# Nanobody substitutions against a plasmid stabilization protein

The target is a plasmid stabilization protein from the Parcubacteria group.

Target sequence: MQVVRHRRFVKQAKKLPIALRLKARERVELLMRDARHPLLNDHPLHSPYDGCRSINITGDYRVVYRKITPDIIELRAIGTHPELYGD

Starting nanobody, numbered sequentially along the chain: EVQLVESGGGLVQPGGSLTLSCAASGSIYTFDIMAWYRQAPGKKRELVAGIAIDGTTDYMDSVKGRFTISRDNAKNSVYLQMNSLRAEDTAVYYCAADLFVSPSVRGLGRYWGQGTLVTVSS

All structures and binding outcomes here are computed predictions, and none comes from an experiment.

## 1. Asp98Tyr

What happens when Asp98Tyr puts an aromatic ring in place of a charge in the binder's CDR3?

Result: The substitution is predicted to weaken binding. Asp98 forms a salt bridge with target Arg25, whereas tyrosine only packs against Arg25 and nearby Leu22. Binder Ser102 also loses its backbone hydrogen bond to target Arg5. In this background, the added packing apparently cannot repay the losses. The starting design remains the reference, the best design so far.

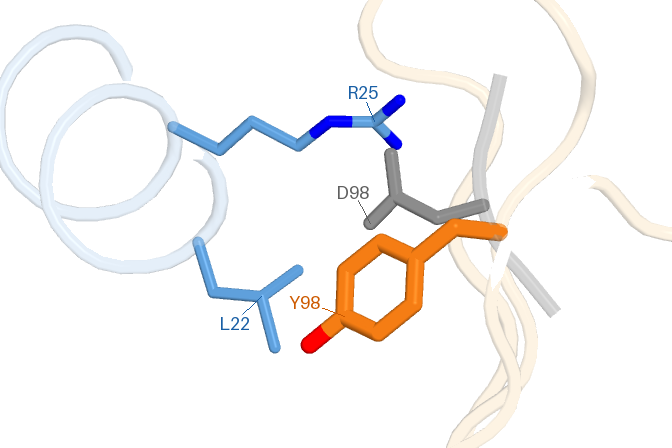
Asp98Tyr, with the old side chain gray, the new one orange, and target Leu22 and Arg25 blue. Each close-up shows one of several predicted models, with close polar atoms joined by dashes; the description keeps to bonds found in a majority of the models.

## 2. Phe100Trp

How does a larger ring, Phe100Trp, fare in CDR3?

Result: Predicted affinity falls. Phe100 sits among target Phe9, Ala24, Arg25, Val28 and Leu75, with its backbone hydrogen-bonded to Arg5. Tryptophan retains only Phe9 and Arg25, suggesting that it fits this largely nonpolar pocket less well. The reference keeps Phe100.

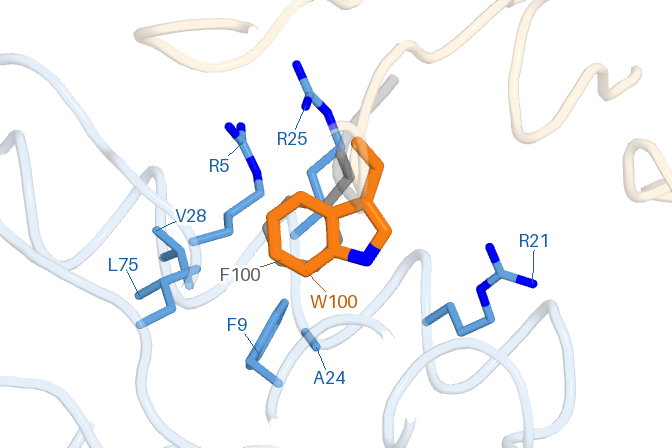
Phe100Trp among target residues including Phe9, Ala24, Arg25, Val28 and Leu75.

## 3. Leu99Tyr/Ser102Asn

What follows from changing CDR3 on both sides of Phe100, with Leu99Tyr/Ser102Asn?

Result: The pair is predicted to be beneficial, and this candidate becomes the reference. Leu99 only grazes target Arg5, while Tyr99 hydrogen-bonds to it through the backbone. Asn102 preserves serine's backbone bond to the same arginine. A firmer hold on Arg5 may outweigh losses elsewhere, including the salt bridge from binder Asp32 to target Arg21, but neither substitution can be credited alone.

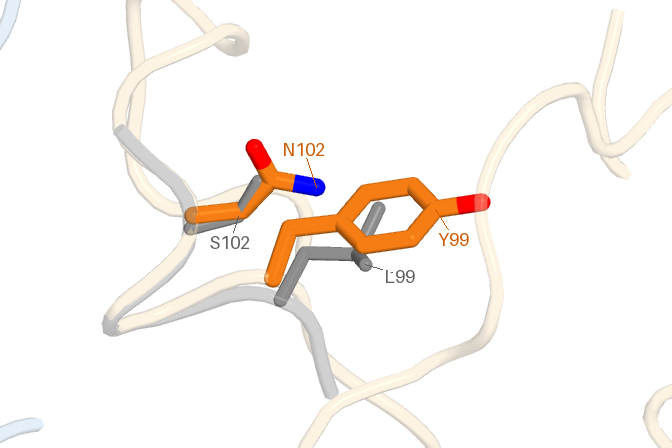
Leu99Tyr/Ser102Asn, with no target residue close enough to draw.

## 4. Val101Glu

Does an acidic side chain in CDR3, Val101Glu, make a difference?

Result: It is predicted to be roughly neutral, so the reference stands. Val101 rests against target Lys14. Glutamate adds contact with Ala13 and salt bridges to Arg21 and Arg25. However, binder Tyr99 and Asn102 lose their backbone bonds to target Arg5, which may cancel the gain.

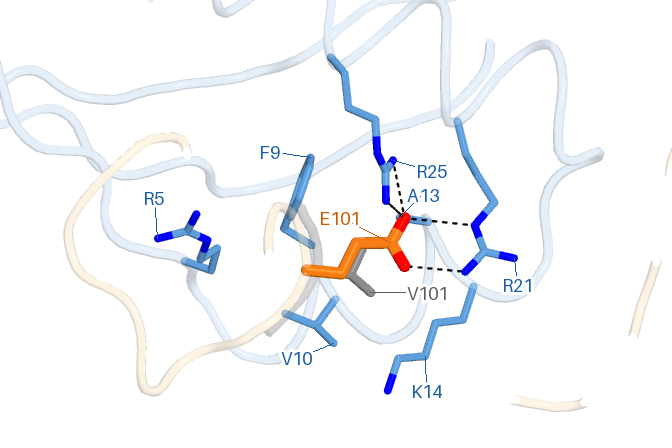
Val101Glu near target residues including Ala13, Lys14, Arg21 and Arg25.

## 5. Asp98Tyr

What does Asp98Tyr do in a binder carrying Tyr99 and Asn102?

Result: Here it is predicted to strengthen binding, and it joins the reference. Tyrosine again gives up the salt bridge to target Arg25 and lies against Leu22 and Arg25. This time the backbones of binder Tyr99 and Gly109 gain hydrogen bonds to Arg25, with Tyr99 releasing target Arg5. These new partners may compensate the arginine for its lost acid. A substitution's value can depend on its neighbours.

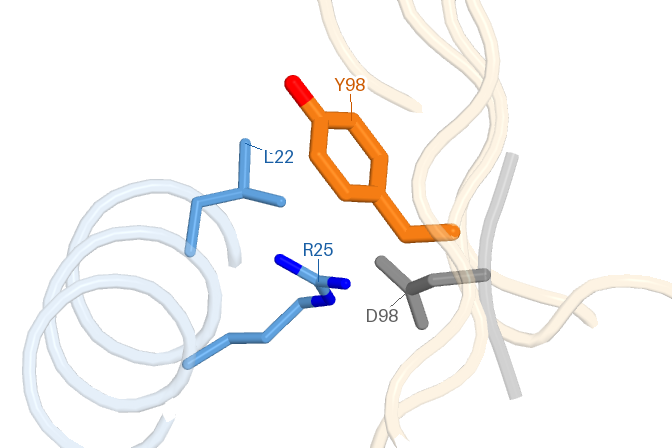
Asp98Tyr beside target Leu22 and Arg25.

## 6. Leu108Phe

What is the effect of an aromatic side chain late in CDR3, Leu108Phe?

Result: The candidate is predicted to bind worse and is set aside. Leu108 contacts target Arg25, Val28, Glu29 and Met32. Phenylalanine reaches Val3 but leaves Met32, and binder Arg110 loses a salt bridge to target Glu29. The flat ring may suit this helical surface less well than branched leucine.

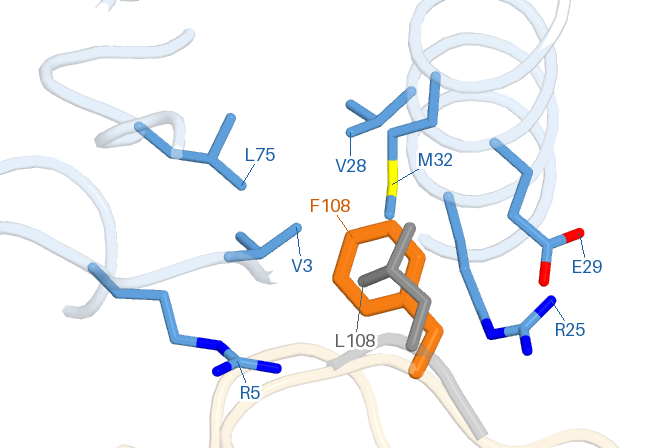
Leu108Phe with target residues including Val3, Val28, Glu29 and Met32.

## 7. Leu108Asn

And what of a small polar side chain there, Leu108Asn?

Result: Predicted affinity falls sharply, so Leu108 stays. Asparagine hydrogen-bonds to target Arg25 but abandons Val28, Glu29 and Met32. Binder Tyr99 and Gly109 also lose their bonds to Arg25. The new polar contacts seem a poor exchange for leucine's nonpolar coverage.

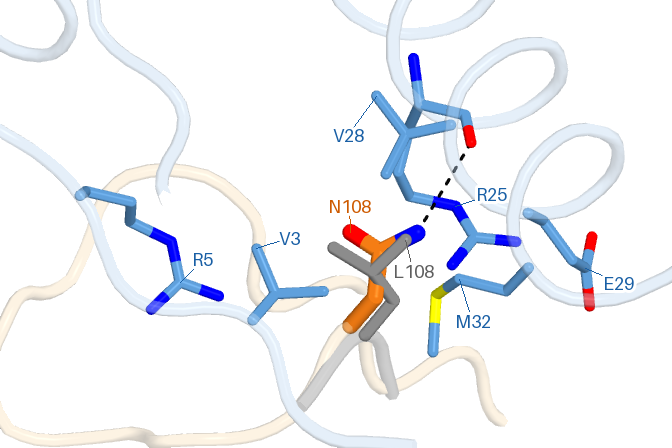
Leu108Asn with target residues including Arg25, Val28, Glu29 and Met32.

## 8. Ile53Ser/Val101Glu/Gly109Glu

How does Ile53Ser/Val101Glu/Gly109Glu, which adds a serine to CDR2 and two acids to CDR3, affect binding?

Result: Predicted affinity rises, and all three substitutions enter the reference. Where Val101 meets only target Lys14, Glu101 lies along Phe9, Val10, Ala13 and Lys14 and forms a salt bridge with Arg21. Binder position 53 has no stable contact before or after, and Glu109 merely brushes target Arg25, losing glycine's backbone bond. Extra negative charge plausibly suits this basic surface. Still, Val101Glu alone is about neutral in an earlier background, so the credit belongs to the combination.

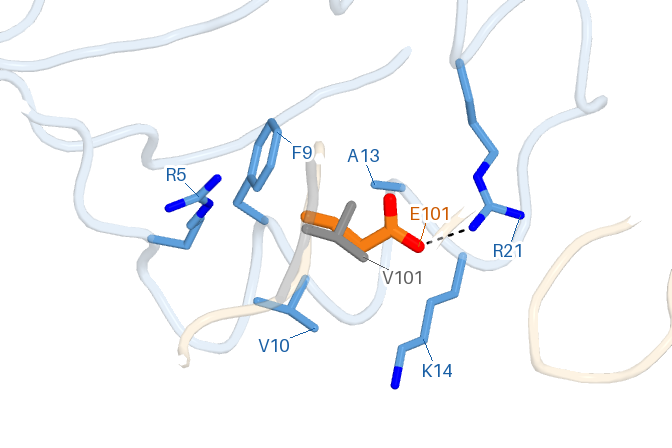
Val101Glu with target residues including Phe9, Val10, Ala13, Lys14 and Arg21.

## 9. Asp32Leu

What if Asp32Leu makes a CDR1 position hydrophobic?

Result: The change is predicted to be highly deleterious and is not kept. Asp32 has only marginal contact with target Arg21, and leucine finds no lasting partner. Binder Arg106 also loses its backbone bond with target Val3. The contacts at position 32 do not explain so large a drop, though lost attraction to the basic surface may contribute.

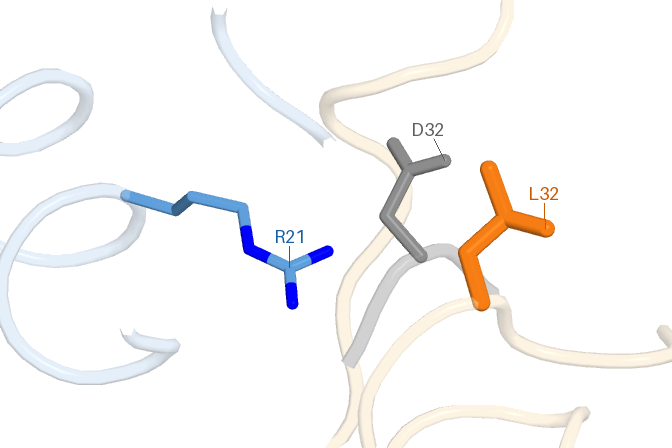
Asp32Leu near target Arg21.

## 10. Tyr98Val/Leu108Trp

What comes of shrinking one CDR3 side chain and enlarging another, with Tyr98Val/Leu108Trp?

Result: The pair is predicted to weaken binding, leaving the reference unchanged. Val98 retains target Arg25 but no longer reaches Leu22. Trp108 adds target Glu29, Met32 and Leu75, while binder Glu101 slips from target Phe9 and Ala13. Broader contact at one position need not help the whole interface, although the two effects cannot be separated here.

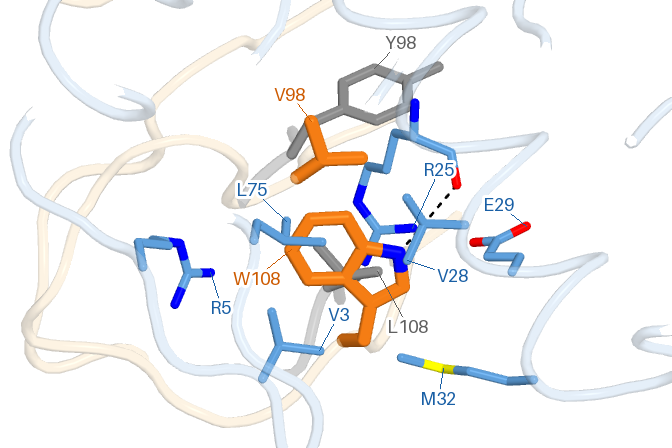
Tyr98Val/Leu108Trp with target residues including Arg25, Glu29, Met32 and Leu75.

## 11. Phe100Glu

How does the pocket around binder position 100 respond to an acid, Phe100Glu?

Result: This candidate is predicted to bind far worse, and Phe100 stays. Glutamate keeps the backbone bond to target Arg5 and forms a salt bridge with Arg21, but the ring's packing against Phe9, Arg21, Ala24 and Arg25 disappears. Despite the surrounding arginines, this pocket appears to need nonpolar bulk.

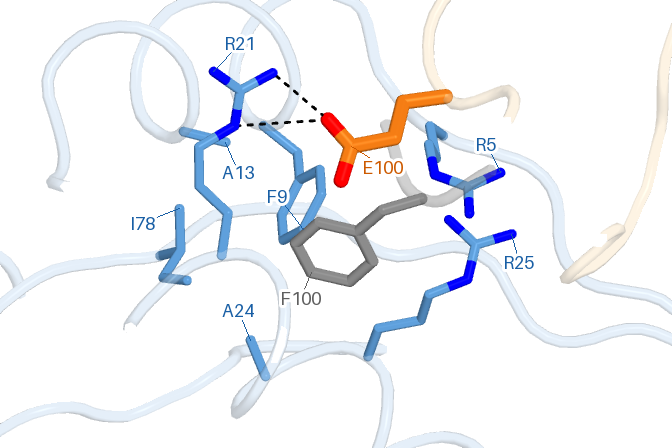
Phe100Glu among target residues including Arg5, Phe9, Arg21, Ala24 and Arg25.

## 12. Tyr99Asn/Glu101Asp

What do two shorter CDR3 side chains, Tyr99Asn/Glu101Asp, do?

Result: Together they are predicted to be severely damaging, and neither is retained. Asp101 preserves the salt bridge to target Arg21 but misses Phe9 and Val10, perhaps for lack of reach. Position 99 makes only glancing contact with either side chain, yet its share of the loss is unknown.

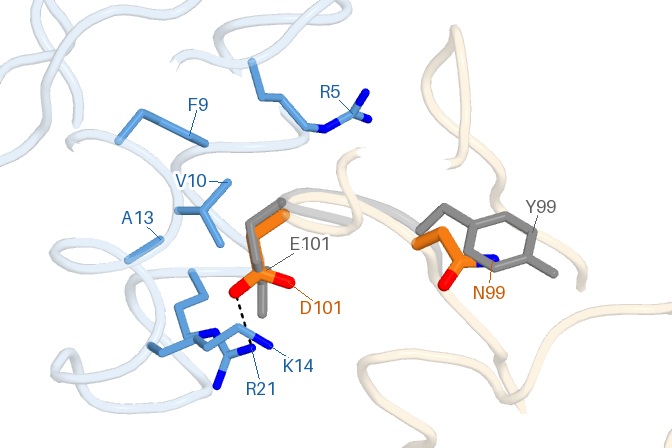
Tyr99Asn/Glu101Asp with target residues including Phe9, Val10, Lys14 and Arg21.

## 13. Tyr99Asp

What happens when position 99 changes alone, through Tyr99Asp?

Result: Predicted affinity drops steeply, so the reference keeps Tyr99. Aspartate gains a backbone bond to target Arg25, which tyrosine scarcely reaches, so the local contacts do not explain the outcome. Binder Glu101 loses target Phe9 and Val10, hinting that tyrosine helps shape the loop.

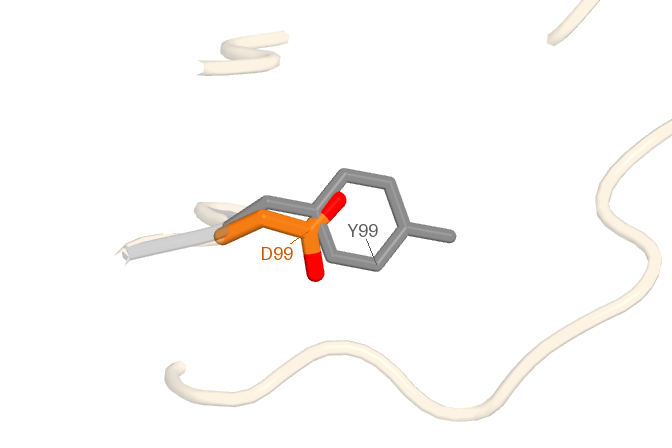
Tyr99Asp, with no target residue near enough to show.

## 14. Asn102Tyr

How does Asn102Tyr, a bulky ring in the middle of CDR3, fare?

Result: It is predicted to weaken binding greatly and is discarded. Asn102 bonds to target Arg5 through its backbone, while tyrosine only skims that residue. Binder Glu101 and Pro103 also lose packing against the target helix. The ring may disturb the local backbone arrangement.

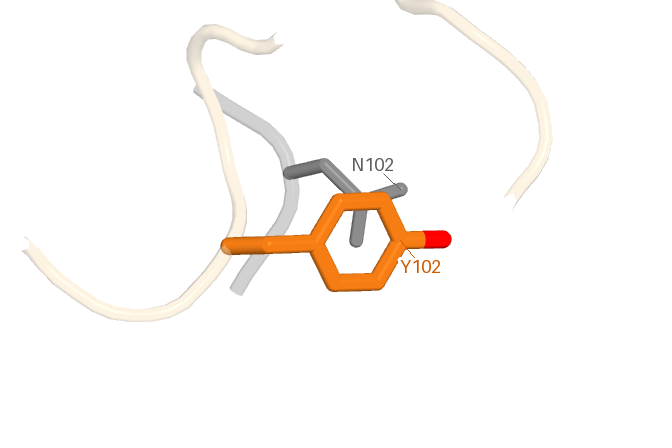
Asn102Tyr, with the old binder overlaid on the new pose and no target residue close enough to draw.

## 15. Thr57Val/Val105Asp

What results from Thr57Val/Val105Asp, which removes a hydroxyl in CDR2 and adds an acid in CDR3?

Result: The combination is predicted to be strongly deleterious, and the reference holds. Position 57 still grazes target Ile18, and position 105 keeps its backbone bond to target Arg5, so these contacts offer no explanation. Elsewhere, binder Phe100 loses target Ala24, and binder Glu101 loses target Phe9 and Ala13. Either substitution could be acting indirectly.

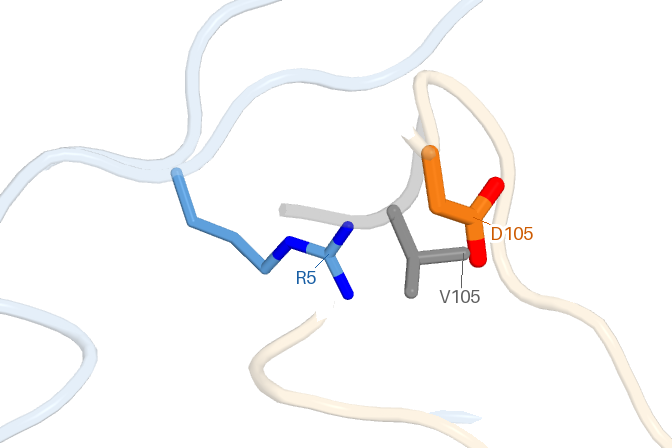
Val105Asp beside target Arg5.

## 16. Phe100Gln/Asn102Tyr/Glu109Asp

What if Phe100Gln/Asn102Tyr/Glu109Asp moves an aromatic ring along CDR3 and shortens an acid?

Result: The candidate is predicted to bind much worse and is not adopted. The binder shifts on the target. Gln100 loses the ring's packing and makes only a backbone bond to target Arg25, while Tyr102 settles against target Arg5, Phe9 and Leu75. Position 109 stays peripheral. The relocated ring apparently cannot replace Phe100, though the individual effects are entangled.

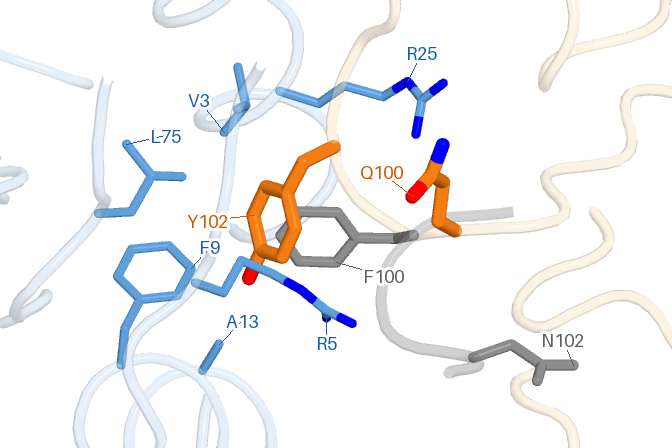
Phe100Gln/Asn102Tyr, with the old binder overlaid on the new pose, near target residues including Arg5, Phe9, Arg25 and Leu75.

## What the predictions favor

The best design overall is candidate 8, which carries Ile53Ser/Asp98Tyr/Leu99Tyr/Val101Glu/Ser102Asn/Gly109Glu. It is predicted to bind far better than the starting nanobody, with a confidently modelled interface.

Final sequence: EVQLVESGGGLVQPGGSLTLSCAASGSIYTFDIMAWYRQAPGKKRELVAGIASDGTTDYMDSVKGRFTISRDNAKNSVYLQMNSLRAEDTAVYYCAAYYFENPSVRGLERYWGQGTLVTVSS

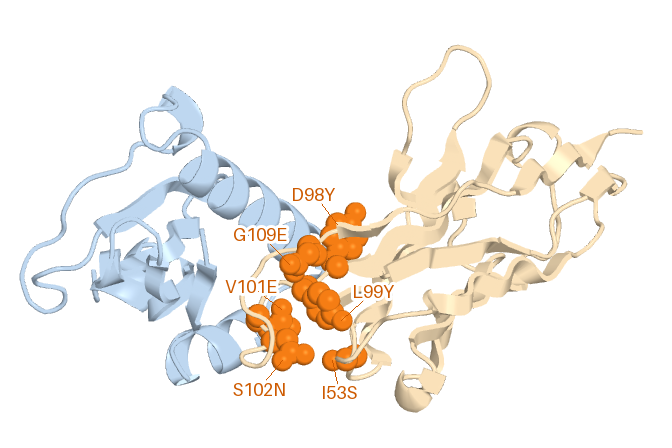
The final complex, with the target pale blue, the binder pale orange and side chains that differ from the start as orange spheres.

CDR3 carries most of the interface. The backbones of binder Phe100, Asn102, Val105 and Gly107 hydrogen-bond to target Arg5, and that of Arg106 pairs with target Val3. Outside this loop, binder Ile33, Ala52 and Asp58 gather around target Ile18.

The predictions favor a binder that covers nonpolar patches while complementing the nearby arginines. That means phenylalanine at 100 over tryptophan or glutamate, and leucine at 108 over phenylalanine or asparagine. With the accompanying substitutions, they also favor tyrosine at 98, against target Leu22 and Arg25, and glutamate at 101, which reaches both target Phe9 and Arg21.

They favor keeping binder Asp32 and Tyr99, despite their scant direct contact, and avoiding a bulky ring at 102. They also argue against adding acids indiscriminately: on this basic target, a new charge appears useful only when the packing and backbone bonds of CDR3 largely survive it.